Side-chain recognition between a minibinder and a bacterial VOC family protein

The target is a bacterial VOC family protein, or possibly one domain of it: MVKAIPDGYHTLTPYLVVGDAAKAIEFYRKAFGVTEIMRMVEPGGKRIMHAELMVGDSRLMLSDTYAEMGGKNPKDLKGTPVTVHVYSEDADALAARASKAGAKIIMPVAEMFWGDRFGKVKDPFGHEWSIATHVKDLTPAQFAKAAAAAFEQHEALQKKAPARKKATAKKKATKKRK

The starting design is a minibinder of 76 residues: GREALIAEAREAFDEAWDAFYRRLKAVKARGDEDGDEMEELRFIFEELQQSIIRQYFYFAKDDDDGLRRLIAELRR

A model of the two together, with the target as the first chain:
């Protein structure tokens, strides 16, 4: 019997467009330990029309950018509205591994009030990844208490910093009047 | 056999790619990138890309009839 969702796939599969898919596959191998399932290179050229990787238990699809057909990657768009979220056994190790492979740390891994160690990286192709390990299950009451405490700590830090930074910047600008 | 069928599928893909790219170059040379033919070419490109996934699945499932249908589609 034909399965509507084939073995090895889940309901959702990310499909990424990158500027150099061969290099992206190598980066993802180093950063996330992906297994390459297949790639199809365009006839007479070097661009990858389609590739599939395994990331843990999940499939990741990608291709090169076909600009002549209107394709765009994050560097063409100067950003992306999508973050791919990765749960792992050790978010600190995975983020460090990704950084060593060439990703930029945009949010260092830290323990968040909702019970995850969580961080964010941007890969060399402009795609964004959040990386997490779930380390604590919270009851609704524990969650509410943790959220309130995190909010109060954030408020305390803002009283030390943000308004004075703007005032200091304006004073520096007016001070350079000569 | 099955090896010959896979080789024929790859040949059909290469033929379809070449035909697609010749039409694309002609459309660009005429400056008709906003016309109906360019819209058709975008659809054909997506079909070519999808055909790669279909080749993989038909091969993995030993579906020779699927491969034969795909070859016919690519050669239309």

All structures here are computed rather than measured, so every effect on binding should be read as a prediction.

The edit F45M, in helix 2 of the binder, is predicted to be neutral. In the starting design the phenylalanine rests against target M49, Y66 and M69, whereas the methionine reaches only Y66. A long, flexible, nonpolar side chain can apparently stand in for the ring despite this narrower reach. The starting design remains the running best.

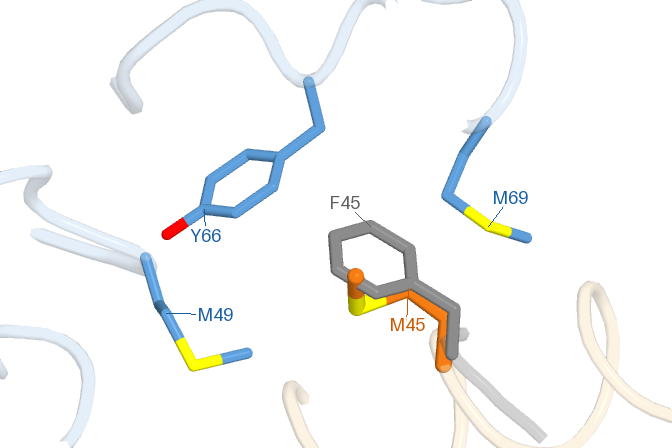
Close-up of F45M, with the old side chain in gray, the new one in orange and target M49, Y66 and M69 in blue. These views use one predicted model apiece and draw its polar contacts as dashes; the text goes by what most predictions agree on, which may be fewer bonds.

Also in helix 2, I52V leaves predicted binding about the same and is not kept. The isoleucine lies against target M40, M49 and H50. Valine, shorter by one carbon, gives up M49 but holds on to the others, which suggests that a smaller branched hydrophobic residue is enough here.

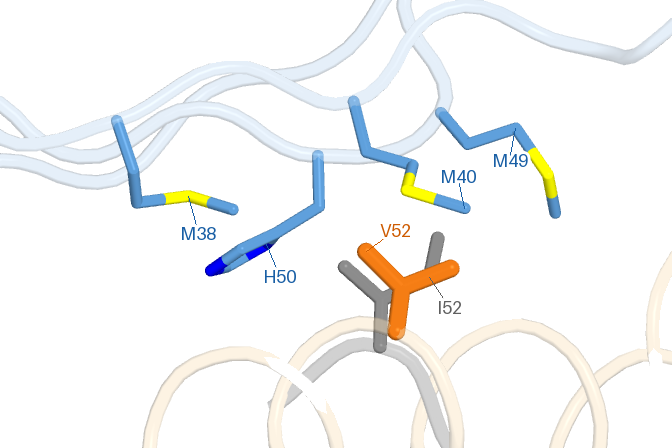
The I52V edit beside target M38, M40, M49 and H50.

In helix 1, D14E is predicted to be neutral, so the aspartate stays. Both side chains lean on target P43, in a loop. Glutamate carries the same charge a little farther from the backbone and finds no new partner there.

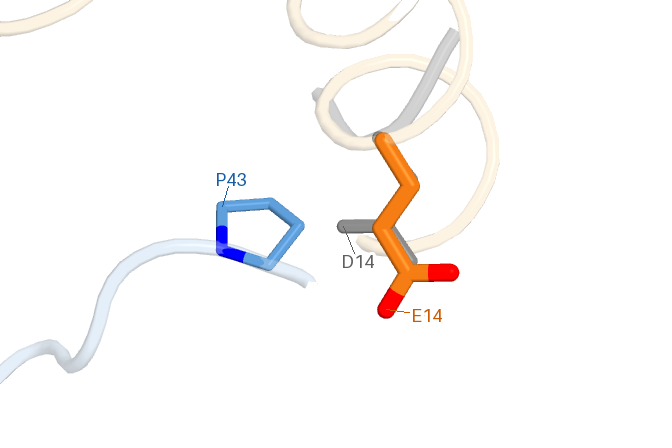
The D14E edit next to target P43.

A neutral result is predicted for L24M, farther along helix 1, and the running best is unchanged. Leucine meets the target loop residues E68 and M69, while methionine meets only E68. The hydrogen bond from binder Y21 to target E68 also disappears, as do the contacts of binder M38 with target M69 and binder F45 with target M49. These interactions seem to contribute little, or to be easily offset.

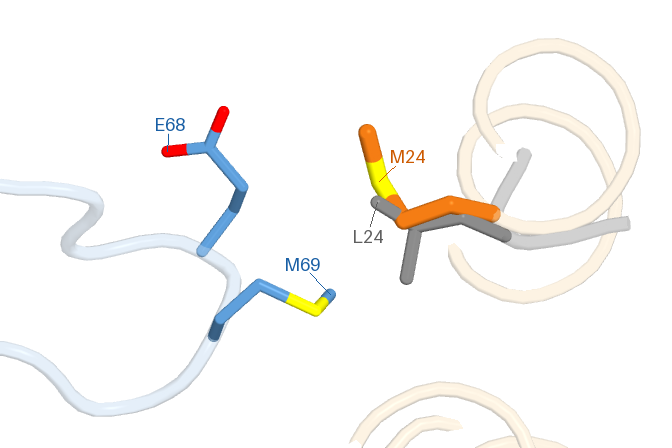
The L24M edit with target E68 and M69.

D14F, in helix 1, is predicted to be neutral and is set aside. The ring touches target P43 just as the aspartate does, while binder F13 loses target M40 and binder F45 loses target M49. Since acidic and aromatic residues fare alike, position 14 probably places few chemical demands on its occupant.

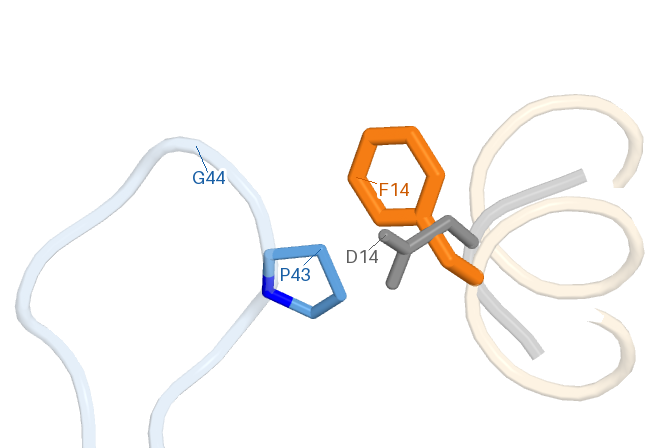
The D14F edit near target P43 and G44.

At the neighboring position, F13E is predicted to be strongly deleterious. The phenylalanine sits in a nonpolar patch formed by target M40, P43 and M49, and with glutamate the binder can no longer be placed reliably on the target. The likely cost is twofold: hydrophobic packing is lost, and a carboxylate would have to shed water against side chains that cannot balance its charge. F13 is retained.

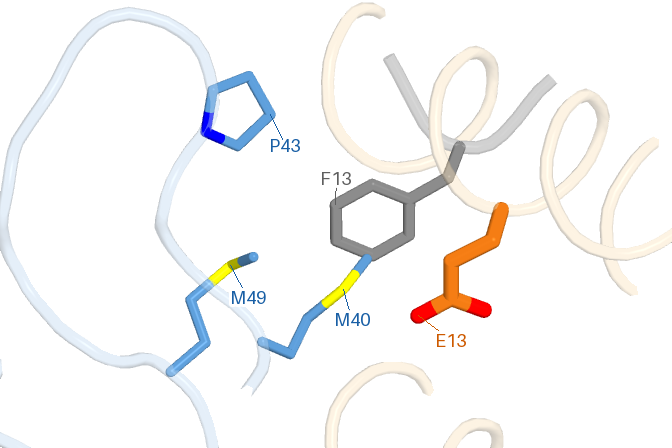
The F13E edit with target M40, P43 and M49.

W17A, one turn along helix 1, is predicted to be deleterious. The broad tryptophan ring spans target E42, P43, M49 and Y66, linking loop and strand residues. The alanine design has no dependable modeled position, so its contacts cannot be described, but a methyl group is presumably far too small to cover that surface. The running best keeps W17.

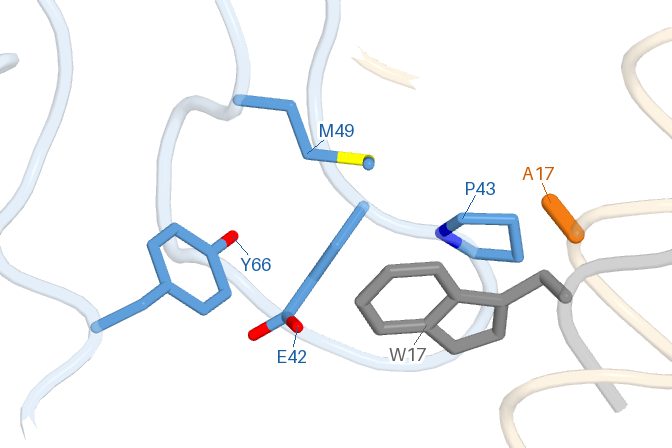
The W17A edit among target E42, P43, M49 and Y66.

The helix 2 edit R42K is predicted to be beneficial. Arginine and lysine both carry a positive charge at the end of an aliphatic stem, and both lie against target M69, so the contacts do not explain the gain. The R42K design becomes the running best.

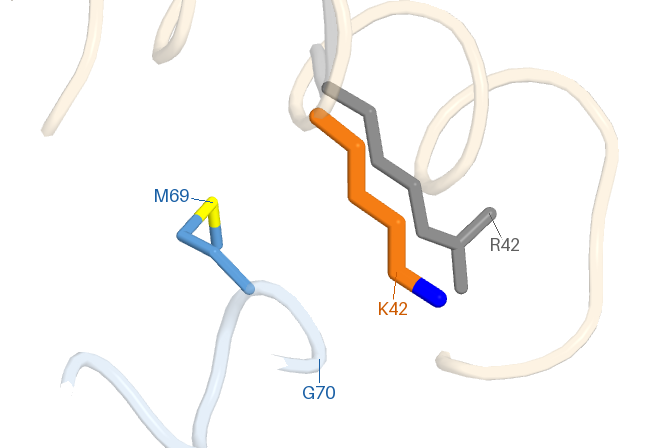
The R42K edit beside target M69 and G70.

On this background, F45L is predicted to be deleterious and is dropped. Phenylalanine fits against target M49, Y66 and M69, but the leucine design yields no trustworthy arrangement of the complex. Given that methionine is tolerated in the starting design, hydrophobicity alone seems insufficient. A flat ring or a pliable unbranched chain may settle where the shorter, forked leucine cannot.

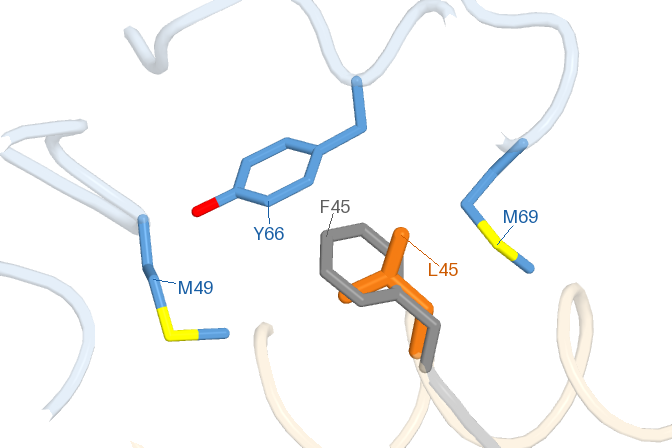
The F45L edit with target M49, Y66 and M69.

For Y58R, in helix 2, the predicted effect is beneficial. Neither tyrosine nor arginine has a consistent contact with the target, but the binder as a whole shifts position. Binder R10 gains a hydrogen bond to the backbone of target V41, binder Q49 trades its hydrogen bond with target Y15 for one with target S63, and binder Q50 comes to rest on Y15. Meanwhile, binder F45 parts from target M49 and binder I52 from target M40. The benefit therefore appears indirect, perhaps arising from the new seating. The running best is now R42K/Y58R.

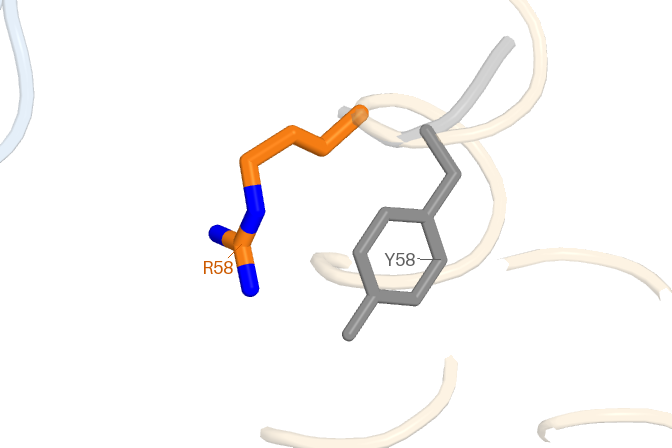
The Y58R edit, with the old binder superimposed on the new pose and no target residue near enough to be drawn.

R54P, also in helix 2, is predicted to be beneficial. In the running best, the arginine touches target Y9, H50 and M61 and forms a salt bridge with target E52; proline retains only H50. Binder Q49 recovers its hydrogen bond to target Y15, and binder R58 now meets target P6. Against this, the hydrogen bonds from binder R10 to target V41 and from binder Y21 to target E68 are lost, along with the contact of binder W17 with target Y66.

Local contacts do not readily account for the result, since a salt bridge is removed and proline, lacking an amide hydrogen, usually disturbs a helix. One possibility is that a compact residue, or a small bend in the helix, lets its neighbors sit better on the target's strands. R42K/R54P/Y58R is carried forward as the running best.

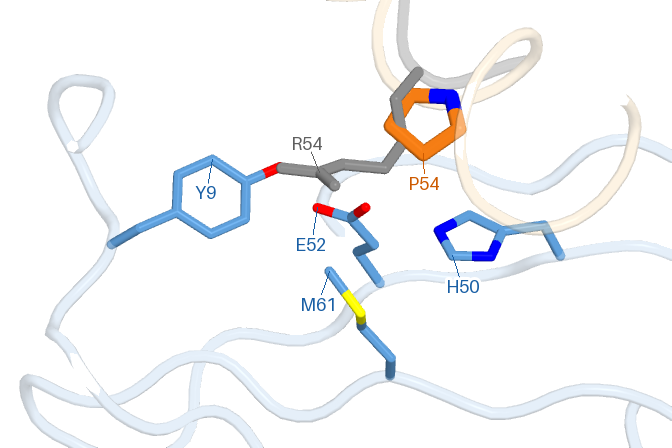
The R54P edit with target Y9, H50, E52 and M61.

Adding a hydroxyl through F45Y is predicted to be deleterious. In the running best the phenylalanine contacts target M49, Y66 and M69, and tyrosine lets go of M49. The design fares worse even though binder R10, W17 and Y21 regain their links to target V41, Y66 and E68, respectively. A polar tip on a rigid ring may be hard to accommodate in this largely nonpolar site, and the edit is not kept.

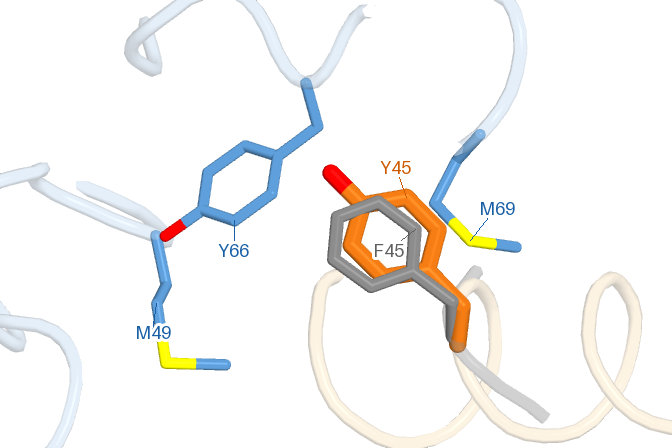
The F45Y edit beside target M49, Y66 and M69.

The prediction for Q50F, in helix 2, is neutral. Glutamine and phenylalanine both lie on target Y15. Binder W17 gains target Y66, and binder Y21 and L24 engage target E68, but binder Q49 loses its hydrogen bond to target S63 and binder R58 leaves target P6. These changes may roughly cancel. With no net advantage from the aromatic ring, Q50 stays.

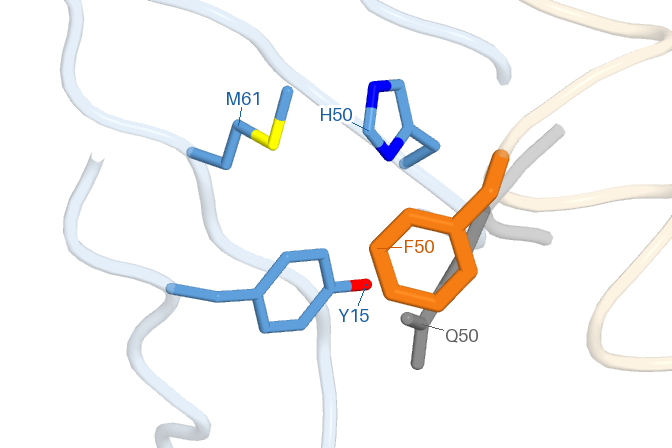
The Q50F edit near target Y15, H50 and M61.

F45M, now made on the R42K/R54P/Y58R background, is predicted to be neutral. This time methionine matches the ring's contacts with target M49, Y66 and M69. Binder W17 picks up target Y66 and binder Y21 and K28 reach target E68, while binder Q49 loses its hydrogen bonds to target Y15 and S63 and binder R58 loses target P6. Methionine's tolerance in both settings supports the idea that its flexible chain adapts to the site. The running best keeps phenylalanine.

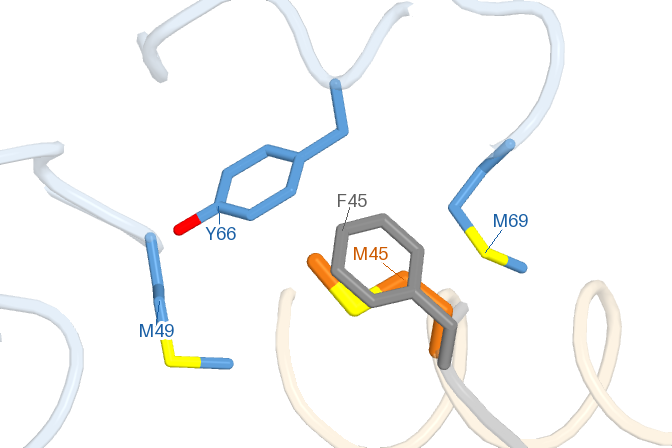
The F45M edit with target M49, Y66 and M69.

F57E, in helix 2, is predicted to be strongly deleterious and is not carried forward. In the running best the phenylalanine lies along a target strand, across M38, R39 and M40. Glutamate keeps only target M38 and forms no salt bridge with R39. Binder R10 also loses target M40, and new packing of binder Q49 on target Y15 does not compensate. As at binder position 13, the probable cause is the exchange of a broad nonpolar face for a charge beside methionines.

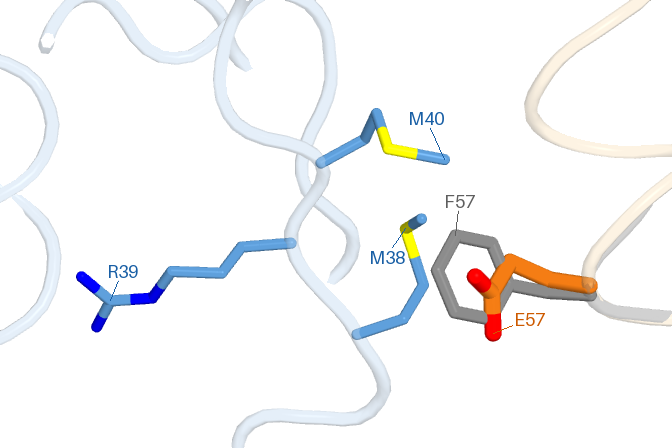
The F57E edit against target M38, R39 and M40.

The best design overall is R42K/R54P/Y58R, which has a confidently modeled interface and is predicted to be a large improvement on the start. Its sequence is: GREALIAEAREAFDEAWDAFYRRLKAVKARGDEDGDEMEELKFIFEELQQSIIPQYFRFAKDDDDGLRRLIAELRR

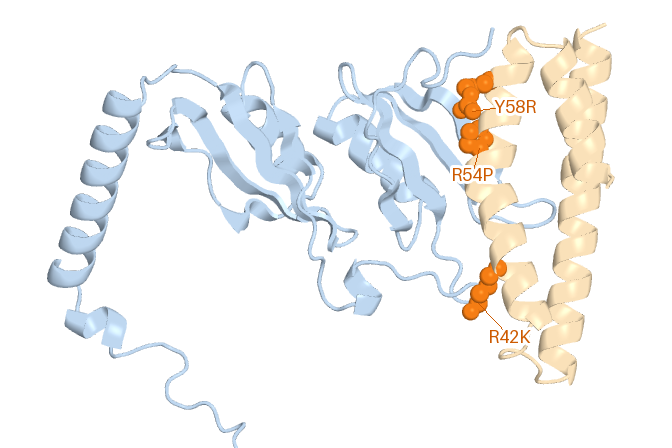
The whole final complex, with the target in pale blue, the binder in pale orange and the side chains changed by R42K/R54P/Y58R as orange spheres.

The predictions favor a binder that covers this target's methionine-rich surface with large nonpolar side chains. Binder F13 covers target M40, P43 and M49; binder W17 adjoins it on target E42, P43 and M49; and binder F57 lies over target M38 to M40. Binder position 45, facing target M49, Y66 and M69, appears sensitive to shape and polarity, accepting phenylalanine or methionine. Binder Q49 supplies hydrogen bonds to target Y15, S63 and the M49 backbone, although no edit tests it directly.

Around this core, the predictions prefer lysine at binder position 42, proline at 54 and arginine at 58, each judged in one background and for reasons the contacts leave uncertain. Positions 14, 24, 50 and 52 tolerate the replacements tried without gaining from them. The changes to avoid are an acidic residue at 13 or 57, a cut back to alanine at 17, and leucine or tyrosine at 45.